# Binding a strand and its charged rim: a minibinder against a sea fan protein

The target is an unnamed protein from the sea fan *Paramuricea clavata*; the sequence may cover only one of its domains. The binder is a 72-residue minibinder.

Target sequence: MATNGIPNSEKFTTICVKLSRNTPADKLKQLKFLLQDVTSEIDFHDEKLFLDLIAKLEAKEILNRDSPGRNEALLLCEMFDAISLHGLANEICSEFKVEKGNIYFVICTGYT

Starting binder sequence: SSSAIPFRISPKSPLSEEELRKLREIIKIVRRIGRNSPYSSGLAAILKRILRRLLKEKGIEVSEVEAEEVKQ

A model of the two together, with the target as the first chain:
């Protein structure tokens, strides 16, 4: 029941808003292209903002905004490193206290 | 539902640009295997072993590889 972690829902929402403000349209297009290569079950084409991508990932149960944890942080960090926005990826690592020097990534399985 | 399986790699020393390129290719391979694999409770362990093998094959020295299941 009790955890030593800081409640992350407020941090996650705040960082996602910041990421959305700092992700230009060309980088968003690159991210959608990369995500389509990683998962075949999700179409990424109508999203105009990074927050729209987050909503779609949440709807597909890839991430959980109500109880975000280390997995959500790792996903965001990999996404922003993949589009060469390393400063933003570092901010994610700092906010969720992910160890520097480690390399994080997430994979999705083919089905349930 | 699908599983999102997080991985953490702890390199023994900072990776060069060439090593990072090789690591990205290794991650693509592991992702493809995971994407094509039916989910099971042991999948994370299997992918971790494949990842360790590929890292060794490409000469990337690591102190730790961790994998966690998000669902189940």
């Amino acid at each position: 029941m009790a955890t030593n972690g800081i409640p992350n829902s407020e941090k996650f929402t705040t960082i996602c808003v910041k990421l959305s403000r700092n992700t230009p349209a060309d980088k968003l297009k690159q991210l959608k292209f990369l995500l389509q290569d990683v998962t075949s079950e999700i179409d990424f084409h109508d999203e105009k903002l990074f927050l729209d991508l987050i909503a779609k990932l949440e709807a597909k149960e890839i991430l959980n905004r109500d109880s975000p944890g280390r997995n959500e942080a790792l996903l965001l960090c990999e996404m922003f490193d993949a589009i060469s926005l390393h400063g933003l990826a570092n901010e994610i690592c700092s906010e969720f206290k992910v160890e520097k020097g480690n390399i994080y990534f997430v994979i999705c399985t083919g089905y349930t | 539902s699908s599983s999102a399986i997080p991985f953490r790699i702890s390199p023994k020393s900072p990776l060069s640009e060439e090593e990072l390129r090789k690591l990205r290719e290794i991650i693509k391979i592991v992702r493809r295997i995971g994407r094509n694999s039916p989910y099971s409770s042991g999948l994370a362990a299997i992918l971790k072993r494949i990842l360790r093998r590929l890292l060794k094959e490409k000469g990337i020295e690591v102190s730790e590889v961790e994998a966690e299941e998000v669902k189940q």

Every structure here, and every verdict on binding, was computed by a model; nothing was measured in the lab.

The site centres on a target strand, Ile103 to Cys108. In the starting design, the binder's first strand (residues 4 to 11) paired with it backbone to backbone, while the binder's first helix laid Leu23, Ile27 and Val30 against the target's Ile103, Phe105 and Ile107. Around this greasy centre the target is polar and charged, with Asp37, Glu41, Arg70, Asn71, Glu78 and Asn102. Its Thr109 and Gly110 offer backbone for further hydrogen bonds. Each mutant below was built on the incumbent, the best design so far.

## 1. Phe7Lys and Gly34Gln

Seemingly, the Phe7Lys/Gly34Gln variant's predicted affinity for the target, compared with that of the incumbent, was lower. The binder's Phe7 had packed against the target's Phe105 and Ile107, and its Gly34 had shared a backbone hydrogen bond with Gly110. The model could not place either new residue reliably. A charged lysine probably suits that greasy patch poorly, though the two substitutions were not separated. The starting design remained the incumbent.

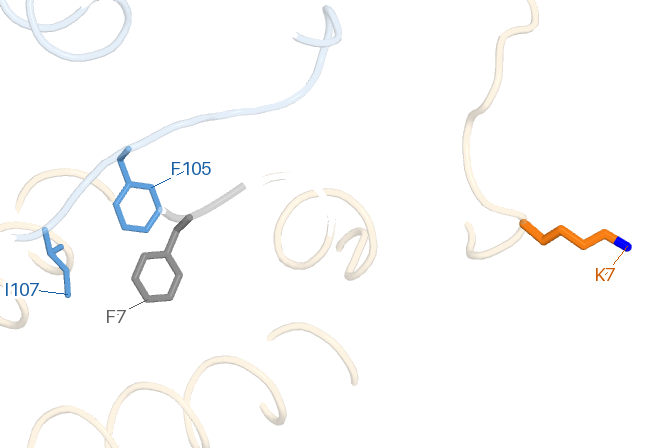
Phe7Lys laid onto the earlier design's pose, with the old side chain in gray, the new one in orange and the target's Phe105 and Ile107 in blue. In every panel, a dashed line is a polar contact in that particular model; the discussion ignores those that don't recur across predictions.

## 2. Arg8Tyr and Val30Leu

Note on Arg8Tyr with Val30Leu: predicted binding went down. Arg8 of the binder had lain along the target's Asn102 and Tyr104, uncomfortably near the like-charged Arg70; Val30 had packed on Ile107. Neither replacement settled into a dependable position. Removing the charge near Arg70 was evidently not enough to help, and the contacts do not say which substitution did the harm. The starting design stayed in place.

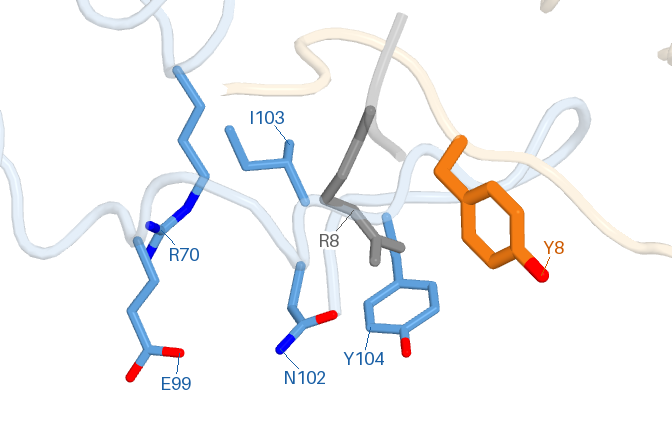
Arg8Tyr beside the target's Arg70, Glu99, Asn102, Ile103 and Tyr104.

## 3. Ala4Leu and Arg8Thr

With Ala4Leu and Arg8Thr introduced, the predicted affinity of the binder for the target fell. Ala4 had only grazed the target's Ile62, Val106 and Ile107, so little was at stake there, whereas Arg8 had covered Asn102 and Tyr104. The modelled pose of the mutant was too uncertain to show what replaced those contacts. Again, taking the positive charge away from Arg70 brought no visible benefit. The incumbent was unchanged.

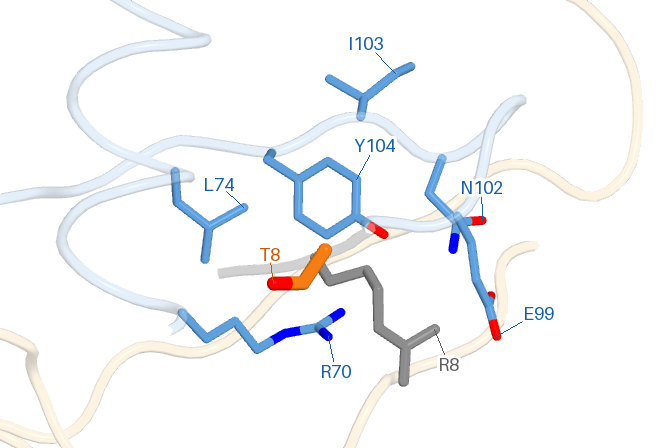
Arg8Thr laid onto the earlier design's pose, near the target's Arg70, Leu74, Glu99, Asn102, Ile103 and Tyr104.

## 4. Arg31Trp and Val70Leu

The predicted outcome of Arg31Trp and Val70Leu for engagement of the target was a loss. The binder's Arg31 had formed a salt bridge with Glu78, hydrogen-bonded to the backbone of Val106 and packed on Val38 and Ile107. Val70 had no lasting contact with the target. Tryptophan is uncharged and cannot replace the salt bridge, a likely reason for the drop. The starting design was kept.

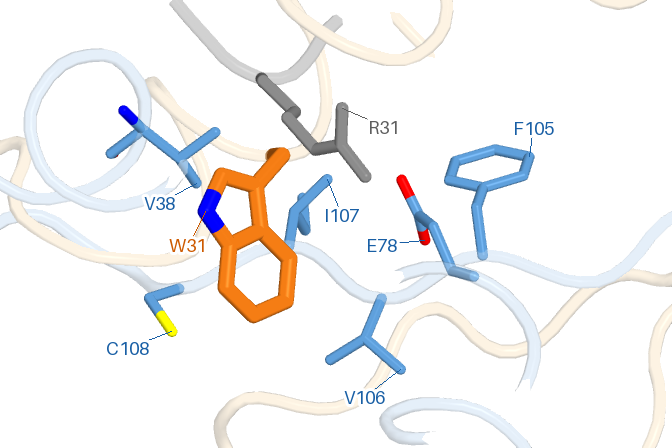
Arg31Trp laid onto the earlier design's pose, with the target's Val38, Glu78, Phe105, Val106, Ile107 and Cys108.

## 5. Pro6Trp and Leu15Phe

Binding of the target by this binder after Pro6Trp and Leu15Phe was predicted to deteriorate. Pro6 had sat on the target's Asn71 and Leu74, and Leu15 on Ile103. Both newcomers are larger, and neither found a position the model could trust. Tryptophan may simply have been too bulky for the space proline filled, but the pair was tested only together. The incumbent stood.

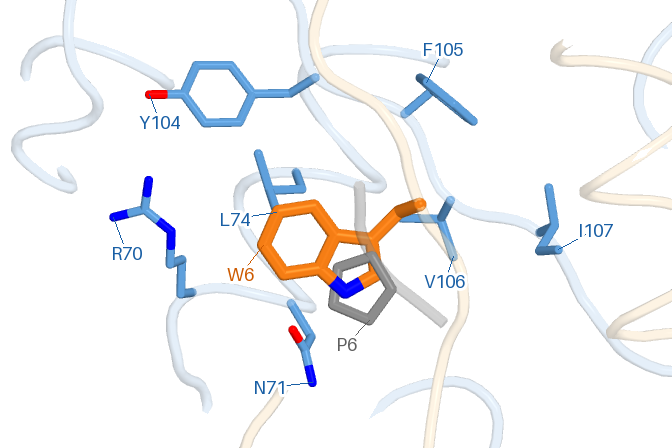
Pro6Trp laid onto the earlier design's pose, with the target's Arg70, Asn71, Leu74, Tyr104, Phe105, Val106 and Ile107.

## 6. Ser2Ala and Phe7Asp

Seemingly, the Ser2Ala/Phe7Asp variant's predicted affinity for the target, compared with that of the incumbent, was lower. Ser2 had made only glancing contact with the target's Glu41 and Thr109. Phe7 had been buried against Phe105 and Ile107, where a negatively charged aspartate offers no greasy surface in return. That is the likelier source of the loss, though not an isolated one. The starting design carried on.

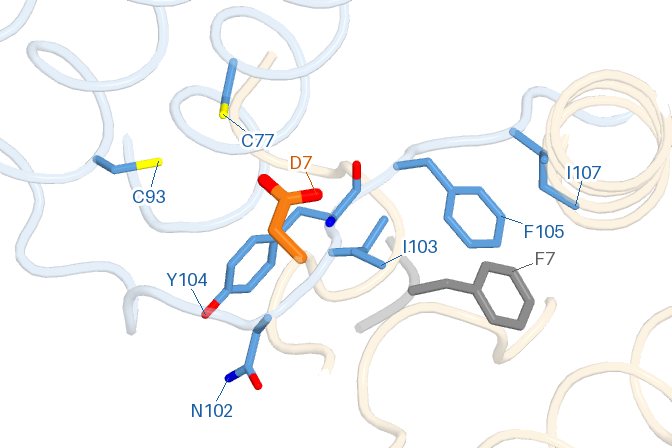
Phe7Asp laid onto the earlier design's pose, with the target's Cys77, Cys93, Asn102, Ile103, Tyr104, Phe105 and Ile107.

## 7. Ile5Asp and Val30Asp

Note on Ile5Asp with Val30Asp: predicted binding went down. Ile5 had paired with the backbone of the target's Ile107 and packed on Thr109, while Val30 had also rested on Ile107. The substitutions put two negative charges where there had been two greasy side chains, a plausible reason for the loss, and the model had no firm pose to offer. The incumbent did not change.

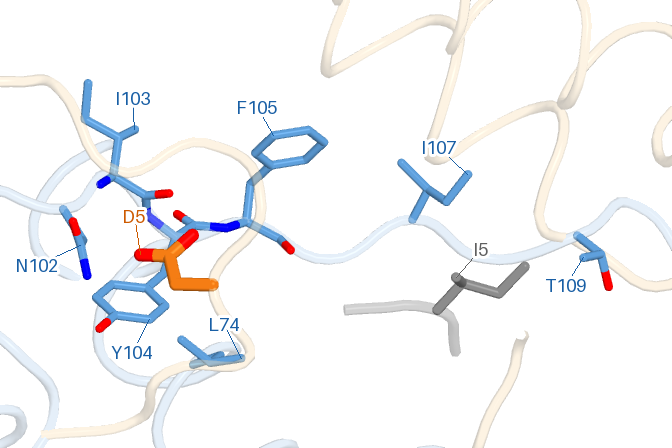
Ile5Asp laid onto the earlier design's pose, with the target's Leu74, Asn102, Ile103, Tyr104, Phe105, Ile107 and Thr109.

## 8. Ile5Thr and Leu15Val

With Ile5Thr and Leu15Val introduced, the predicted affinity of the binder for the target fell. These were gentler changes: threonine is smaller and more polar than isoleucine, and valine is a trimmed leucine. Ile5 had packed on the target's Thr109 and Leu15 on Ile103, so some greasy contact was probably given up, but no reliable pose confirmed it. The starting design remained the one to beat.

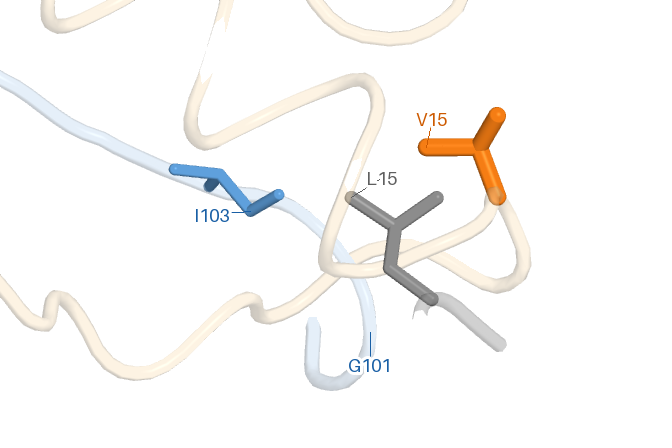
Leu15Val laid onto the earlier design's pose, with the target's Gly101 and Ile103.

## 9. Ser3Tyr and Val70Ser

The predicted outcome of Ser3Tyr and Val70Ser for engagement of the target was a loss. Ser3 had bonded to the target's Thr109 through its own backbone, which a new side chain need not disturb, and Val70 had touched nothing steadily. The known contacts therefore do not explain the result, and the mutant's pose was too unsure to help. The incumbent was retained.

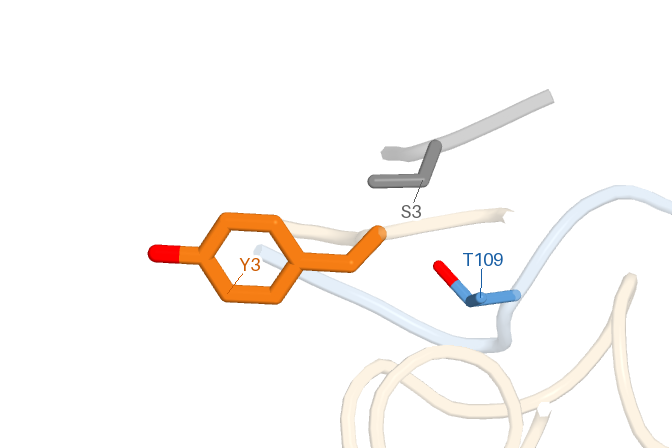
Ser3Tyr laid onto the earlier design's pose, with the target's Thr109.

## 10. Ser2Val and Arg31Pro

Binding of the target by this binder after Ser2Val and Arg31Pro was predicted to deteriorate. Ser2 had barely met the target, but Arg31 had held Glu78 by a salt bridge and the backbone of Val106 by a hydrogen bond. Proline, like the tryptophan tried earlier, has no charge to offer Glu78, which probably contributed. The starting design was still the incumbent.

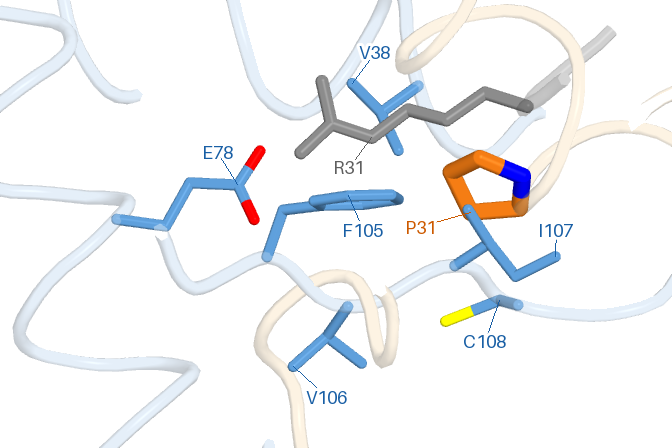
Arg31Pro laid onto the earlier design's pose, with the target's Val38, Glu78, Phe105, Val106, Ile107 and Cys108.

## 11. Ser3Arg and Ala4Leu

Seemingly, the Ser3Arg/Ala4Leu variant's predicted affinity for the target, compared with that of the incumbent, was higher. Arg3 kept the backbone bonds to the target's Thr109. Leu4, where alanine had only skimmed the surface, now packed on Ile62, Asn71, Glu72, Val106 and Cys108; its larger greasy side chain plausibly helped. Nearby, the binder's Arg35 gained a salt bridge with Asp37. The two substitutions were not separated, and both were carried forward in the new incumbent.

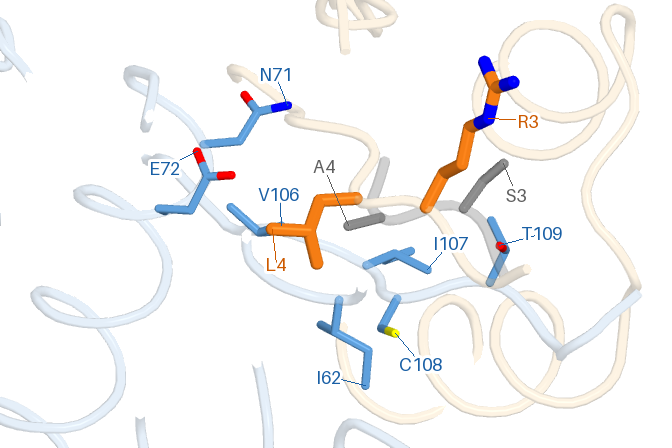
Ser3Arg and Ala4Leu beside the target's Ile62, Asn71, Glu72, Val106, Ile107, Cys108 and Thr109.

## 12. Ile9Met and Arg35Glu

Note on Ile9Met with Arg35Glu: predicted binding went down, and by a wide margin. Ile9 had paired with the backbone of the target's Ile103 and packed on Phe105. Arg35 had held Asp37 through a salt bridge and a hydrogen bond to its backbone. Glutamate would set a negative charge against that aspartate, a likely cause of trouble, though Ile9Met may share the blame. The incumbent from mutant 11 was kept.

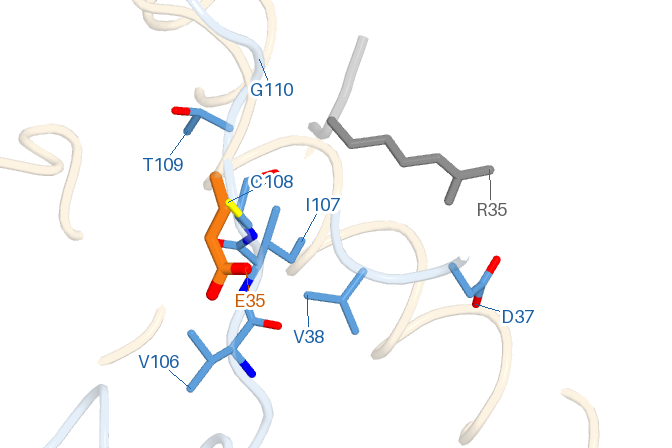
Arg35Glu laid onto the earlier design's pose, with the target's Asp37, Val38, Val106, Ile107, Cys108, Thr109 and Gly110.

## 13. Ser10Thr and Lys28Ser

With Ser10Thr and Lys28Ser introduced, the predicted affinity of the binder for the target rose. Thr10 kept serine's hydrogen bond to the target's Asn102. Lys28 had only brushed Asp37, and Ser28 made no steady contact. The one gain was a backbone hydrogen bond between the binder's Arg35 and Cys108, too little to account for the improvement with confidence. Both substitutions passed into the new incumbent.

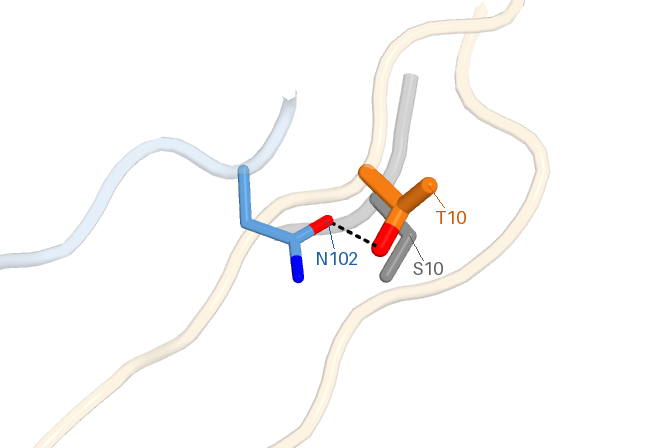
Ser10Thr beside the target's Asn102.

## 14. Tyr39Lys and Arg49Ser

The predicted outcome of Tyr39Lys and Arg49Ser for engagement of the target was an improvement, and a large one. Tyr39 had packed on the target's Thr109; Lys39 instead shared a backbone hydrogen bond with Gly110. Position 49 touched nothing steadily before or after. Meanwhile the binder's Arg3 gained a salt bridge with Glu41, an attraction of opposite charges that may have contributed, and a hydrogen bond to the backbone of Lys60. Both substitutions were carried forward, making this mutant the incumbent.

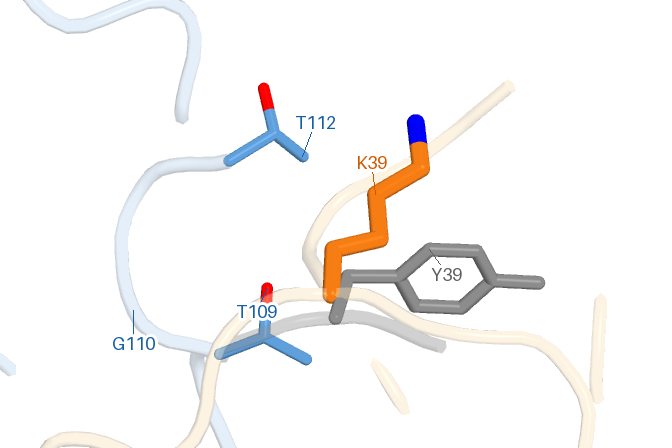
Tyr39Lys beside the target's Thr109, Gly110 and Thr112.

## 15. Ile9Met and Lys39Asn

Binding of the target by this binder after Ile9Met and Lys39Asn was predicted to deteriorate badly. Ile9 had packed on the target's Ile103 and paired with its backbone, and Lys39 had bonded with the backbone of Gly110. Methionine is still greasy, so lost polarity match is no explanation; its different shape may have fitted less well. No dependable pose emerged to settle the matter. Mutant 14 remained the incumbent.

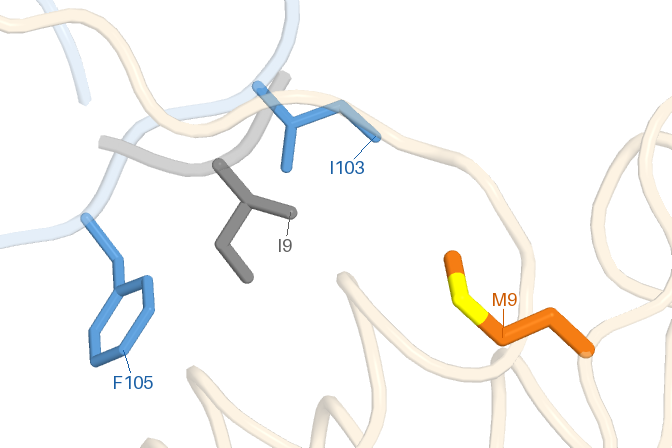
Ile9Met laid onto the earlier design's pose, with the target's Ile103 and Phe105.

## 16. Ser2Pro and Pro6Phe

Seemingly, the Ser2Pro/Pro6Phe variant's predicted affinity for the target, compared with that of the incumbent, was lower. Here the model did commit to a pose, and greasy contact had grown: Pro2 reached the target's Glu61, Ile62 and Tyr111, and Phe6 added Val106 to Asn71 and Leu74. Yet the binder's Arg3 lost its salt bridge with Glu41 and its bond to the backbone of Lys60, which may have outweighed those gains. Mutant 14 was kept.

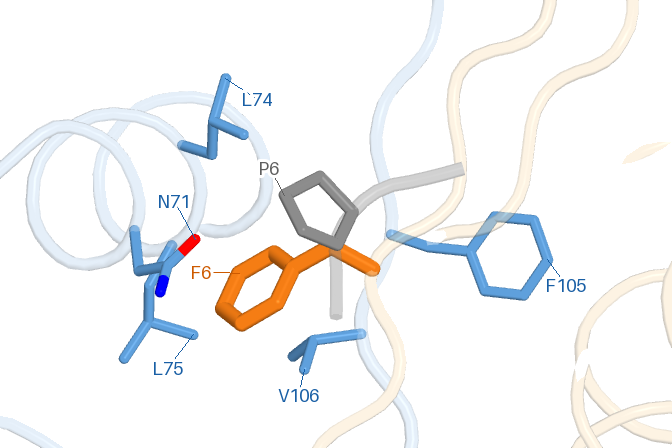
Pro6Phe beside the target's Asn71, Leu74, Leu75, Phe105 and Val106.

## 17. Pro6Phe and Arg8Thr

Note on Pro6Phe with Arg8Thr: predicted binding went down, heavily. Pro6 had packed on the target's Asn71 and Leu74, and Arg8 had sat close to the like-charged Arg70. Relieving that repulsion did not rescue the mutant, and neither new side chain was placed with confidence. The contacts leave the size of the fall unexplained. Mutant 14 kept its place.

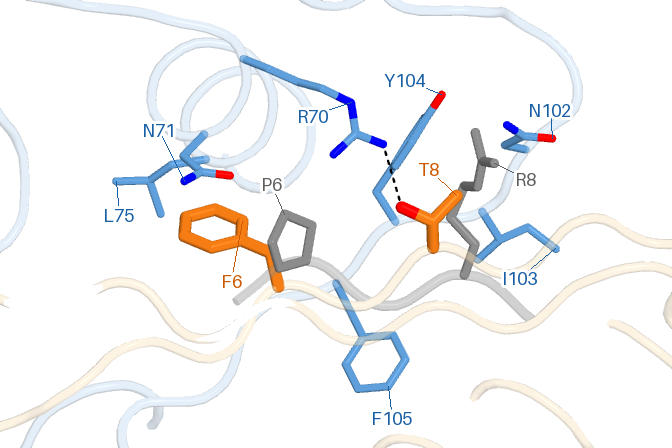
Pro6Phe and Arg8Thr beside the target's Arg70, Asn71, Leu75, Asn102, Ile103, Tyr104 and Phe105.

## The best design

Mutant 14 finished as the overall best, predicted to bind far better than the starting design. It carries Ser3Arg, Ala4Leu, Ser10Thr, Lys28Ser, Tyr39Lys and Arg49Ser.

Final binder sequence: SSRLIPFRITPKSPLSEEELRKLREIISIVRRIGRNSPKSSGLAAILKSILRRLLKEKGIEVSEVEAEEVKQ

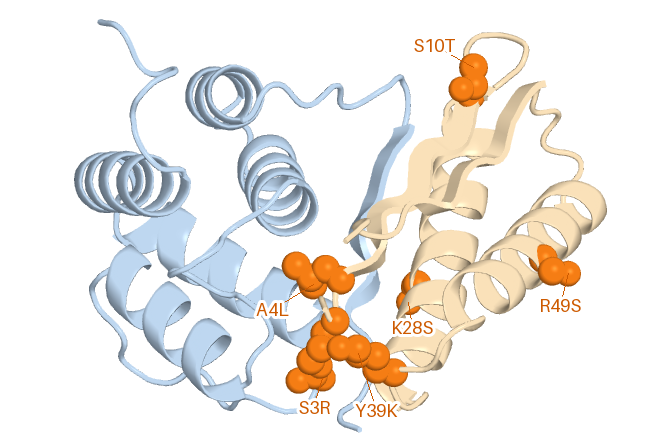
The whole final complex, with the target in pale blue, the binder in pale orange and the side chains that differ from the start as orange spheres.

## What this target wants from a binder

The predictions favor a greasy binder strand paired with the target's Ile103 to Cys108. Phe7 should stay aromatic and uncharged: lysine and aspartate both accompanied losses. Ile5 looks best left greasy, since aspartate and threonine both did worse. Ile9 seems particularly sensitive, with methionine present in two heavy losses, though never alone. Leucine at position 4 makes broad contact, but it won beside Ser3Arg and lost beside Arg8Thr, so its own worth is unproven.

Around that centre, the predictions favor positive charge facing the target's acids: Arg3 towards Glu41, Arg31 towards Glu78 and Asp37, and Arg35 towards Asp37. Uncharged replacements at 31 and a reversed charge at 35 all came with losses. Lysine at 39 belongs to the best design, but its share of the credit is unknown.

Proline at position 6 is best left alone, as bulkier aromatics there lost every time. Arg8 is a caution against tidy reasoning: it sits near the target's Arg70, yet every mutant that replaced it fared worse. Because substitutions came in pairs, these remain leads to test one at a time, and then at the bench.